Scientist: The target is an archaeal protein, Dinitrogenase iron-molybdenum cofactor, with this sequence: MKLCFPTEGNAGFVELIGEHFGRTPTYTIYDLESHDVKVIDNSSEHMGGIGYPPELMKKEGVDILICRGLGRRALNMFIEYGIEVYIGATGSVEDAISDYKNMKLKKATFSDSCSEHKFGDHSKGSCHH

The starting minibinder is: SLSHRERLREMRRMRAYRATVDFVDAKGRAVTAKMVAEPKPSVPEGEVEEEIRRQVRRILRRVFGVKNPKFKLKYERFYPQ

Backbone model:
């Protein structure tokens, strides 16, 4: 099972989680079974926020995206590619892996995702358009 | 100007090491892992290896679930970009 993190550079476990999943210079991929760490450069090929993170991640065999947050359209894209999304990750990749393993992160669902940027509450009853 | 996270990343890249770590995981399997370690600039050169080992032990405990990690370490200076 492969976890993917938007990251600020290539420092692996000690690297910081990016604030915006589509605007980070890199993605860090961690394989829970092999323990391999792979860093993918996003800065030279990014599409000014359009990006194709779900397609890139699916090509790499990513099963789960772990990020700070994302909008409803982005969530739909990941789900269509068969990629689960967990939100609320902060700090380093190491911190995010620990939080994931300890069930401290929240799995994003359609009822929880919106075009809003401040999701941390699954009880939200409406979305902005 | 650089964000707080960007400033921290820049400072860490001043002295970084690529570590190759051989250990036995929680399932008893022999594993080789590659990591980056970034000692603070305040760590004297003669204490760099001890600081790298501290960072490696922390990762082995938190990420790999090895409570009392024993490992072989090889490391080399890593010059970012």
């Amino acid at each position: 099972m492969k976890l993917c993190f938007p990251t600020e550079g290539n420092a692996g476990f000690v690297e910081l989680i990016g604030e915006h999943f589509g605007r980070t210079p890199t993605y860090t991929i961690y394989d829970l079974e092999s323990h391999d760490v792979k860093v993918i450069d996003n800065s030279s090929e990014h599409m000014g926020g359009i990006g194709y993170p779900p397609e890139l991640m699916k090509k790499e065999g990513v099963d789960i995206l772990i990020c700070r947050g994302l909008g409803r359209r982005a969530l739909n894209m990941f789900i269509e590619y068969g990629i689960e999304v967990y939100i609320g990750a902060t700090g380093s990749v190491e911190d995010a892996i620990s939080d994931y393993k300890n069930m401290k992160l929240k799995k994003a669902t359609f009822s929880d995702s919106c075009s809003e940027h401040k999701f941390g509450d699954h009880s939200k009853g409406s979305c902005h358009h | 100007s650089l964000s707080h996270r960007e400033r921290l990343r820049e400072m860490r890249r001043m002295r970084a090491y690529r570590a190759t770590v051989d250990f036995v995981d929680a399932k008893g399997r022999a594993v080789t892992a590659k990591m980056v370690a970034e000692p603070k600039p305040s760590v004297p050169e003669g204490e760099v290896e001890e600081e790298i080992r501290r960072q490696v032990r922390r990762i082995l405990r938190r990420v790999f679930g090895v409570k009392n990690p024993k490992f072989k370490l090889k490391y080399e200076r890593f010059y970012p970009q």

Colleague: All the structures and binding effects discussed here are predicted by computation, and none has been measured.

Scientist: What does Val36Gly do in the binder's second strand?

Colleague: Predicted affinity falls sharply relative to the starting design, which remains the parent. Val36 rests against the target's Ala11, and with glycine the binder cannot be placed reliably. Removing the side chain probably costs a small hydrophobic contact while also making the strand more flexible.

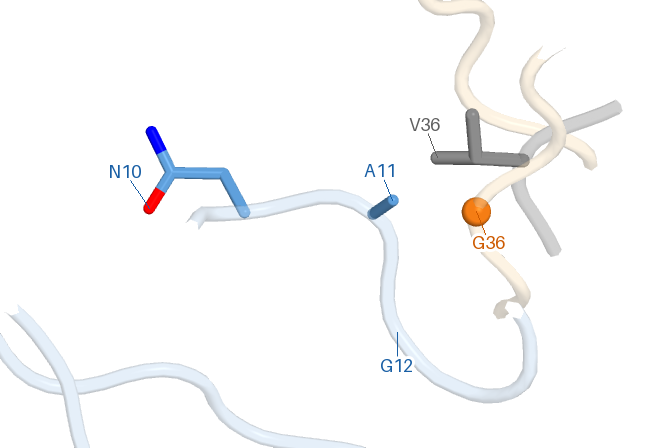
Val36Gly near target Asn10, Ala11 and Gly12, with the old side chain in gray, the new residue in orange and target residues in blue. Throughout, dashed lines are the polar contacts of just the one model drawn; the text follows the consensus of the predictions, so the two can differ.

Scientist: And Arg62Pro, in the second helix?

Colleague: The predicted effect is strongly negative. Arg62 lies against target Glu94 and forms salt bridges with both Glu94 and Asp95, whereas the variant has no dependable binding arrangement. Proline removes the positive charge and may also distort the helix.

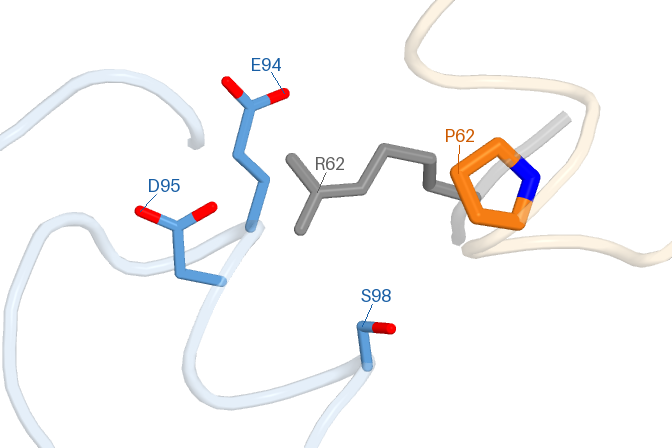
Arg62Pro beside target Glu94, Asp95 and Ser98.

Scientist: How does Arg13Val fare in the first helix?

Colleague: It is inferior by the score. The binder's Arg13 only grazes target Glu8, Gly9, Asn10 and Glu15, yet valine leaves the complex uncertain. Loose attraction to the two glutamates may matter, though such light contacts make that a tentative explanation.

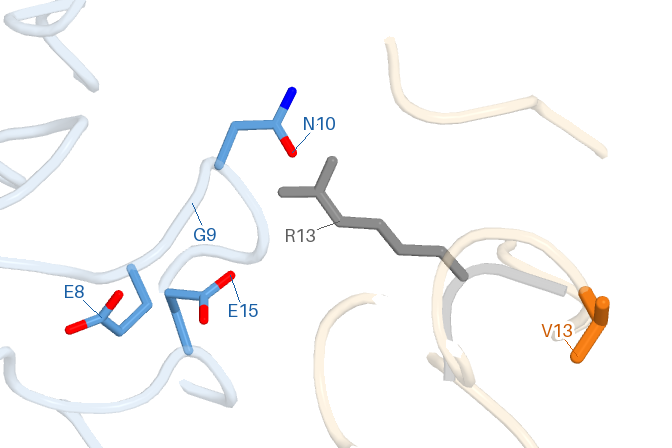
Arg13Val overlaid on the parent's pose, near target Glu8, Gly9, Asn10 and Glu15.

Scientist: What happens with Arg62Ser?

Colleague: Predicted affinity falls steeply, and no convincing complex emerges. Serine is short and neutral, so it cannot replace the salt bridges to target Glu94 and Asp95. Since it disturbs a helix much less than proline does, the loss of arginine itself looks like the shared problem.

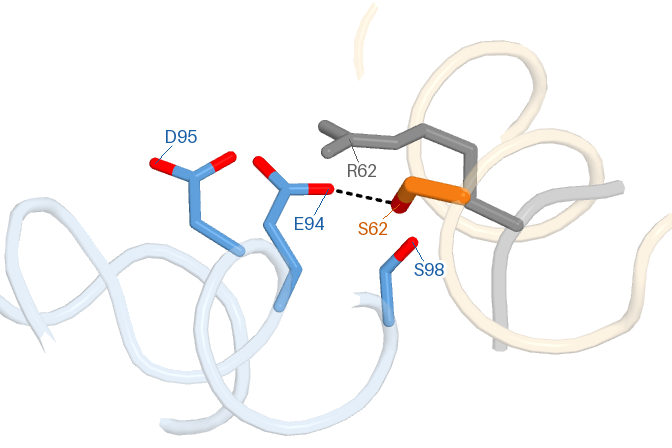
Arg62Ser with target Glu94, Asp95 and Ser98.

Scientist: What about Arg58His, one helical turn away?

Colleague: That variant is far inferior by the score. Arg58 leans on target Glu94 and pairs with its charge, while histidine leaves the binder's placement unresolved. Being shorter and mostly uncharged, histidine is presumably a poor partner for that carboxylate.

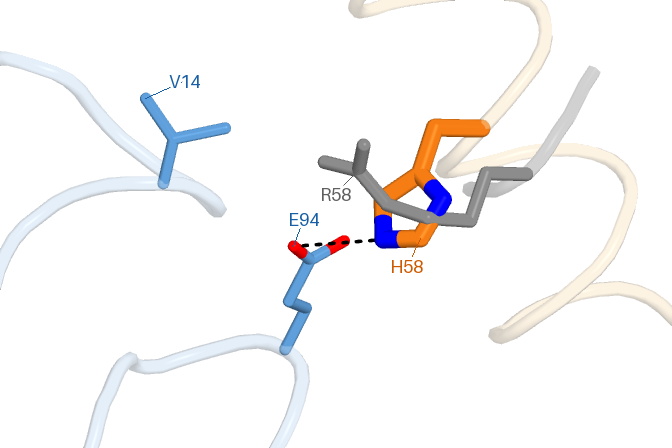
Arg58His near target Val14 and Glu94.

Scientist: How does Val63Phe compare with the parent?

Colleague: Predicted affinity falls a long way. Val63, on the second helix, nestles among target Phe13, Tyr30, Glu94 and Ile97, and its backbone hydrogen-bonds to target Lys101. The phenylalanine variant yields no trustworthy fit, which suggests that this largely hydrophobic hollow has too little room for a ring.

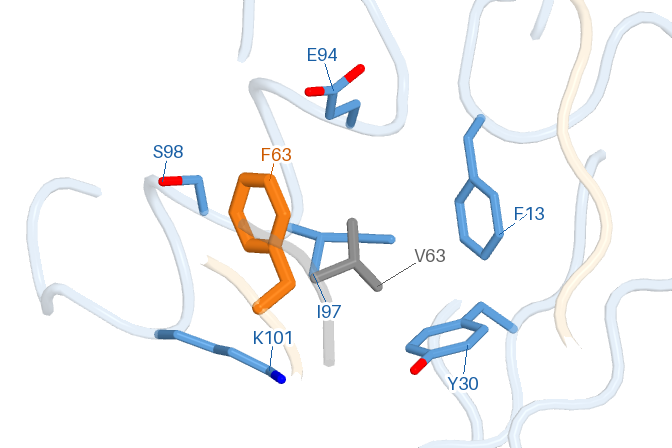
Val63Phe overlaid on the parent's pose, among target Phe13, Tyr30, Glu94, Ile97 and Lys101.

Scientist: What does Asp22Asn do in the first strand?

Colleague: Predicted affinity is essentially unchanged, so the parent stays. Neither residue keeps a contact with the target. An approach between like charges, binder Arg5 and target Arg68, disappears elsewhere, but brings no evident benefit.

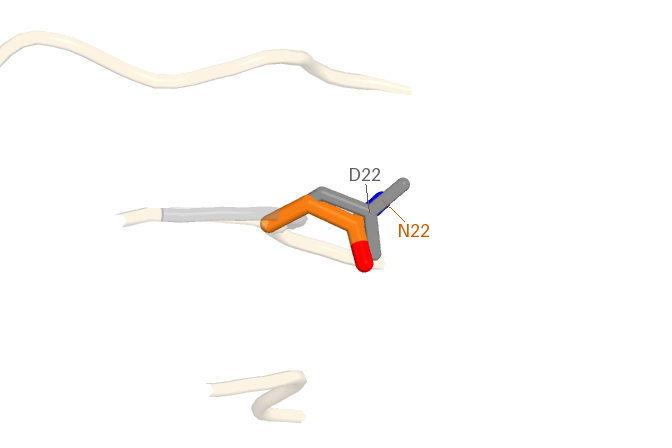
Asp22Asn, with no target residue close enough to draw.

Scientist: And Phe78Trp, in the loop near the binder's C terminus?

Colleague: Predicted affinity rises, and this variant becomes the parent. Phenylalanine only brushes target Asn10, whereas tryptophan lies against both Asn10 and Ala11. The larger indole ring seems to span a gap to this target loop, adding contact beside the spot that the binder's Val36 already covers.

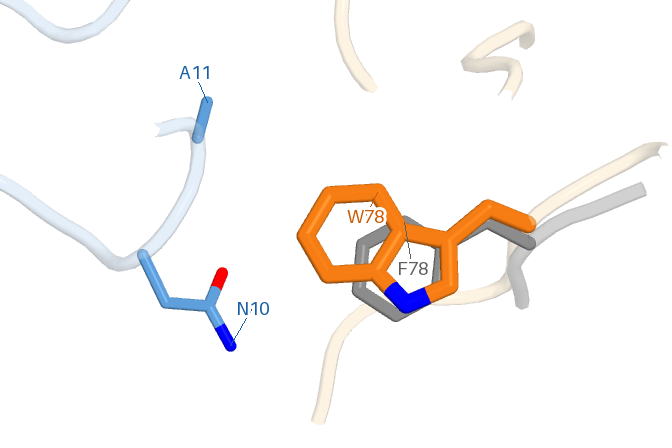
Phe78Trp beside target Asn10 and Ala11.

Scientist: What comes of Tyr79Asn, right next door?

Colleague: The predicted effect is negative. Neither side chain touches the target consistently, but binder Arg9 loses its packing against target Glu8, as does binder Arg62 against target Glu94. Tyrosine might support the binder's own shape, though the contacts do not establish a cause.

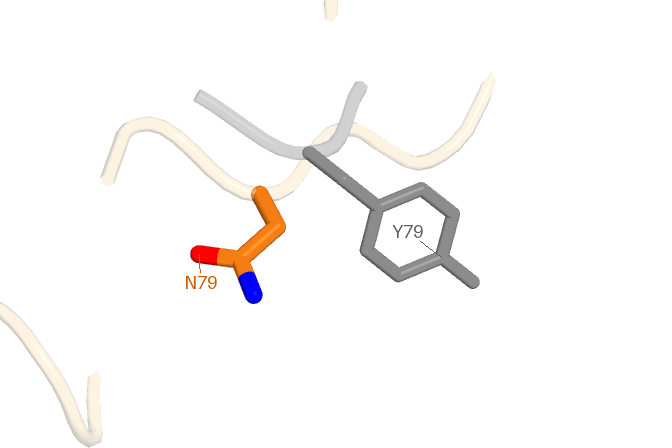
Tyr79Asn, with no target residue near enough to show.

Scientist: How does Ile59Val do in the second helix?

Colleague: By the score it is greatly inferior. Ile59 contacts target Phe13 and Glu94, and with valine the binding mode becomes uncertain. Valine is also branched and hydrophobic but has one carbon fewer, so isoleucine's reach toward the aromatic ring probably matters.

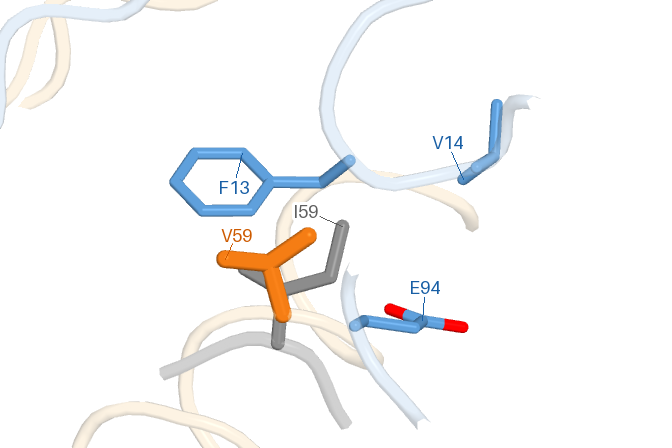
Ile59Val near target Phe13, Val14 and Glu94.

Scientist: What is the result of Arg62Lys?

Colleague: Predicted affinity falls heavily. Where arginine bridges target Glu94 and Asp95, lysine gives no reliable complex despite keeping the charge. Arginine's broad guanidinium group can donate hydrogen bonds in several directions, which may be what engaging two neighbouring carboxylates requires.

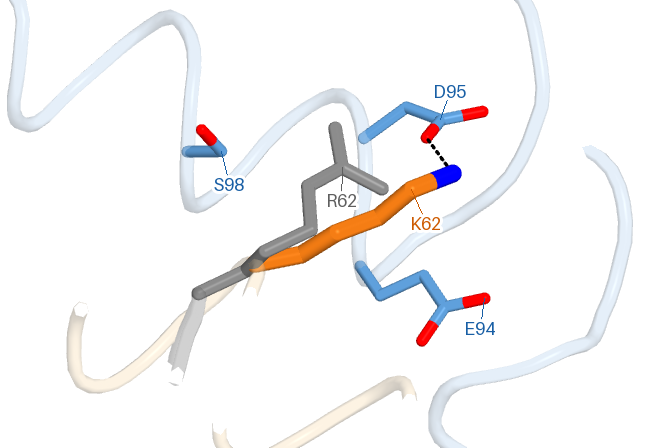
Arg62Lys alongside target Glu94, Asp95 and Ser98.

Scientist: And Glu38Leu, in the second strand?

Colleague: The predicted effect is positive, and Leu38 joins Trp78 in the parent. Both glutamate and leucine sit against target Val14, but leucine offers that nonpolar side chain a hydrophobic partner and likely avoids the cost of partly burying a charge. The gain comes even though binder Arg5 loses its salt bridge to target Glu19 and binder Arg9 its contact with target Glu8.

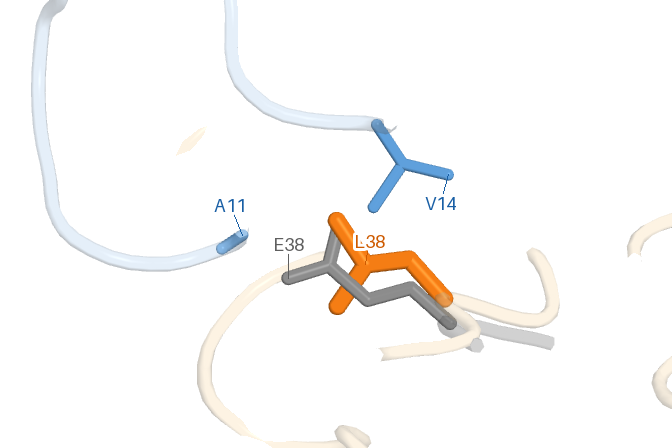
Glu38Leu beside target Ala11 and Val14.

Scientist: On that parent, what does Arg62His do?

Colleague: Its predicted effect is large and negative. Here Arg62 forms salt bridges with target Glu94 and Asp95 and lies along Asp95 and Ser98. Histidine keeps only the Ser98 contact, and a new salt bridge from binder Arg7 to target Glu15 does not compensate. As with proline, serine and lysine, the likely loss is arginine's hold on the acidic pair.

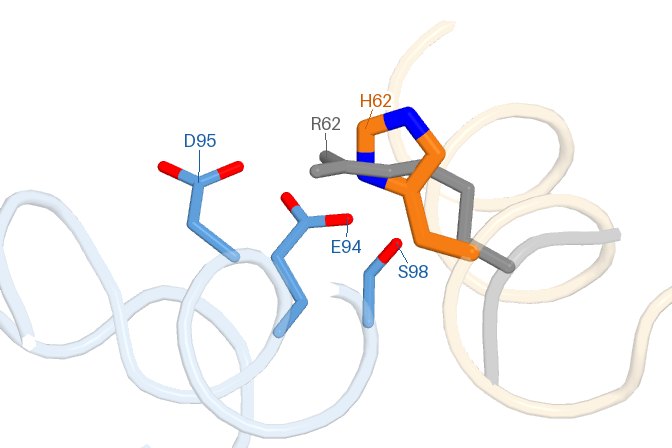
Arg62His near target Glu94, Asp95 and Ser98.

Scientist: What about Arg9Met, in the first helix?

Colleague: It is about level by the score and is not carried forward. Arg9 has no lasting target contact in this parent, while methionine reaches target Glu15 and Leu16. That gain may be offset, because binder Glu6 comes near the like-charged target Glu8 and binder Val36 loses a contact with target Val14.

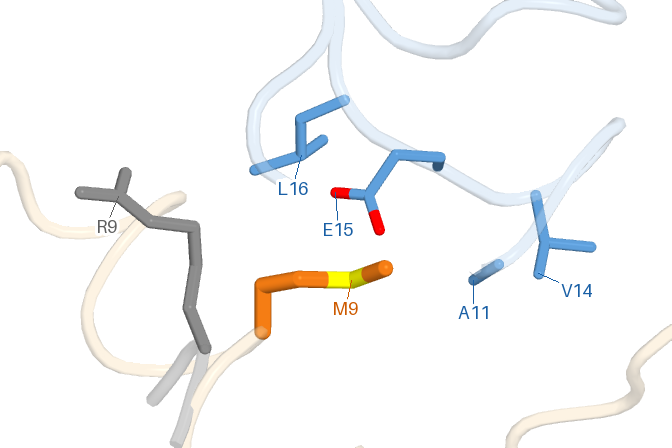
Arg9Met with target Ala11, Val14, Glu15 and Leu16.

Scientist: How does Leu38Tyr turn out?

Colleague: Predicted affinity falls sharply. Tyrosine keeps leucine's contact with target Val14 and adds Ala11, but the binder shifts. Its His4 gains contacts with target Glu8 and Gly18, while its Arg62 loses packing against target Asp95 and Ser98. The bulky ring may fit only by displacing the rest of the interface.

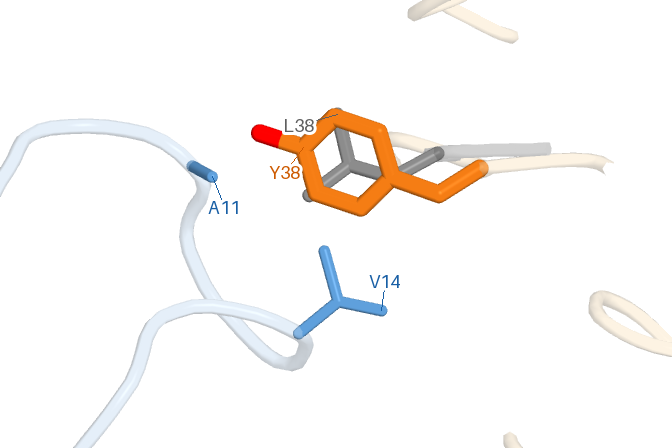
Leu38Tyr next to target Ala11 and Val14.

Scientist: And Arg58Val?

Colleague: The variant is much inferior by the score. Arginine's packing and salt bridge with target Glu94 give way to a glancing touch. The binder moves, bringing its first helix against target Glu8, Glu15 and Leu16 and taking its Arg62 off target Ser98. Together with the histidine result, this suggests that position 58 needs a long, positive side chain.

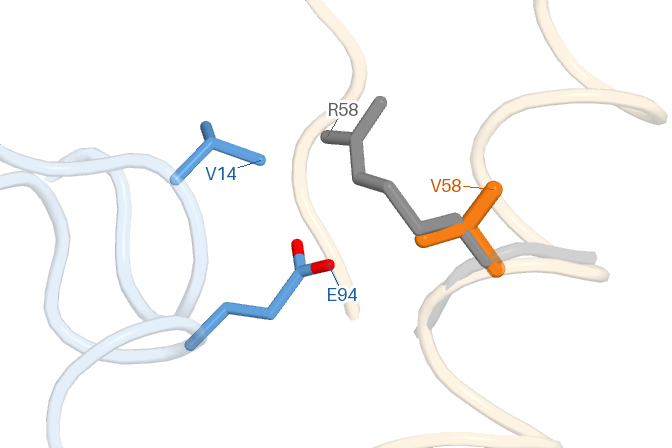
Arg58Val beside target Val14 and Glu94.

Scientist: What happens with Val63Leu?

Colleague: The predicted effect is strongly negative. Leucine retains the contacts with target Phe13, Glu94 and Ile97 and the backbone hydrogen bond to Lys101, but loses Tyr30. The binder repositions, so that its Leu8 and Met11 gain contacts around target Leu16 while its Arg62 loses packing against target Asp95 and Ser98. Like phenylalanine, leucine appears too large for the space that valine fills.

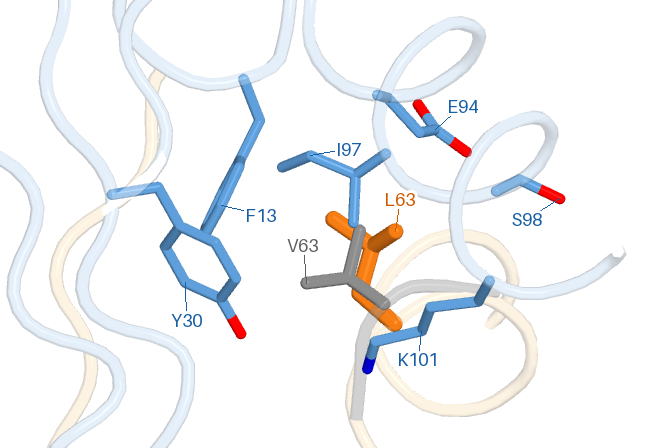
Val63Leu among target Phe13, Tyr30, Glu94, Ile97, Ser98 and Lys101.

Scientist: What does Pro39Val do in the second strand?

Colleague: Predicted affinity rises, making this variant the parent. Neither residue is in sustained contact with the target, so the effect is presumably indirect. Valine suits a strand and restores the backbone NH that proline lacks. Elsewhere, binder His4 gains a hydrogen bond to target Glu8 and packing against Glu8 and Gly18. Binder Val36 loses its contact with target Val14, and binder Arg62 its packing against target Asp95 and Ser98, though its salt bridges remain. Losing that packing is therefore unlikely to explain the Leu38Tyr, Arg58Val or Val63Leu results by itself.

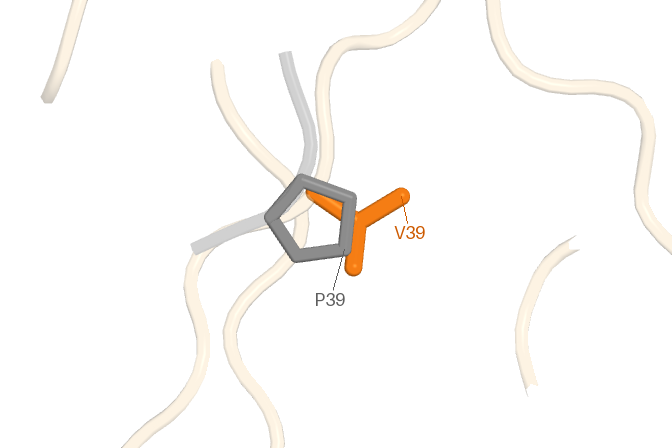
Pro39Val, with no target residue within drawing range.

Scientist: Which design is best overall?

Colleague: The one combining Phe78Trp, Glu38Leu and Pro39Val. It is far superior to the start by the score, and its interface is predicted with confidence. Its sequence is: SLSHRERLREMRRMRAYRATVDFVDAKGRAVTAKMVALVKPSVPEGEVEEEIRRQVRRILRRVFGVKNPKFKLKYERWYPQ

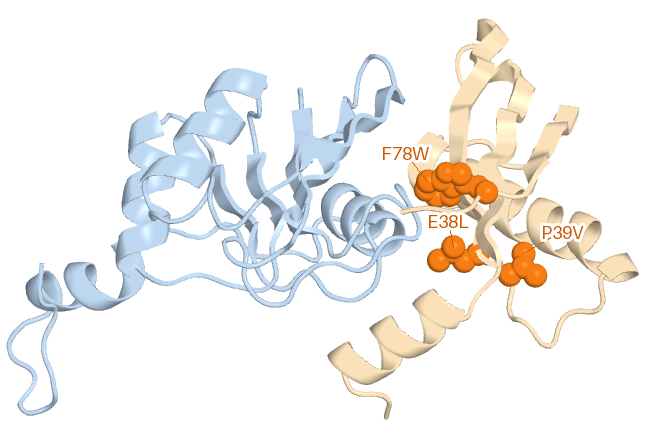
The whole final complex, with the target in pale blue, the binder in pale orange and the side chains that differ from the start as orange spheres.

Scientist: So what does this target want from a binder?

Colleague: The predictions favor a second helix that combines charge pairing with a close hydrophobic fit. Binder Arg58 and Arg62 meet the target's acidic Glu94, with Arg62 also reaching Asp95. The target's Phe13 is surrounded by binder Met35, Ile59, Val63 and Phe64. Position 59 appears to need isoleucine's length and position 63 valine's compactness, while no variant tests the other two.

Along the target loop from Asn10 to Val14, the predictions favor valine at binder position 36, a medium-sized aliphatic leucine at 38 and a broad tryptophan ring at 78. Away from direct contact, they prefer valine to proline at 39 and tyrosine to asparagine at 79. In the first helix they favor keeping Arg13, while His4, Leu8 and Met11 supply modelled contacts whose individual worth is untested.

They argue against replacing either of the second helix's contacting arginines, even with lysine at 62, and against glycine at 36, a shorter side chain at 59, extra bulk at 63 or tyrosine at 38. Matching the size and chemistry of each site appears to matter more than simply adding contacts.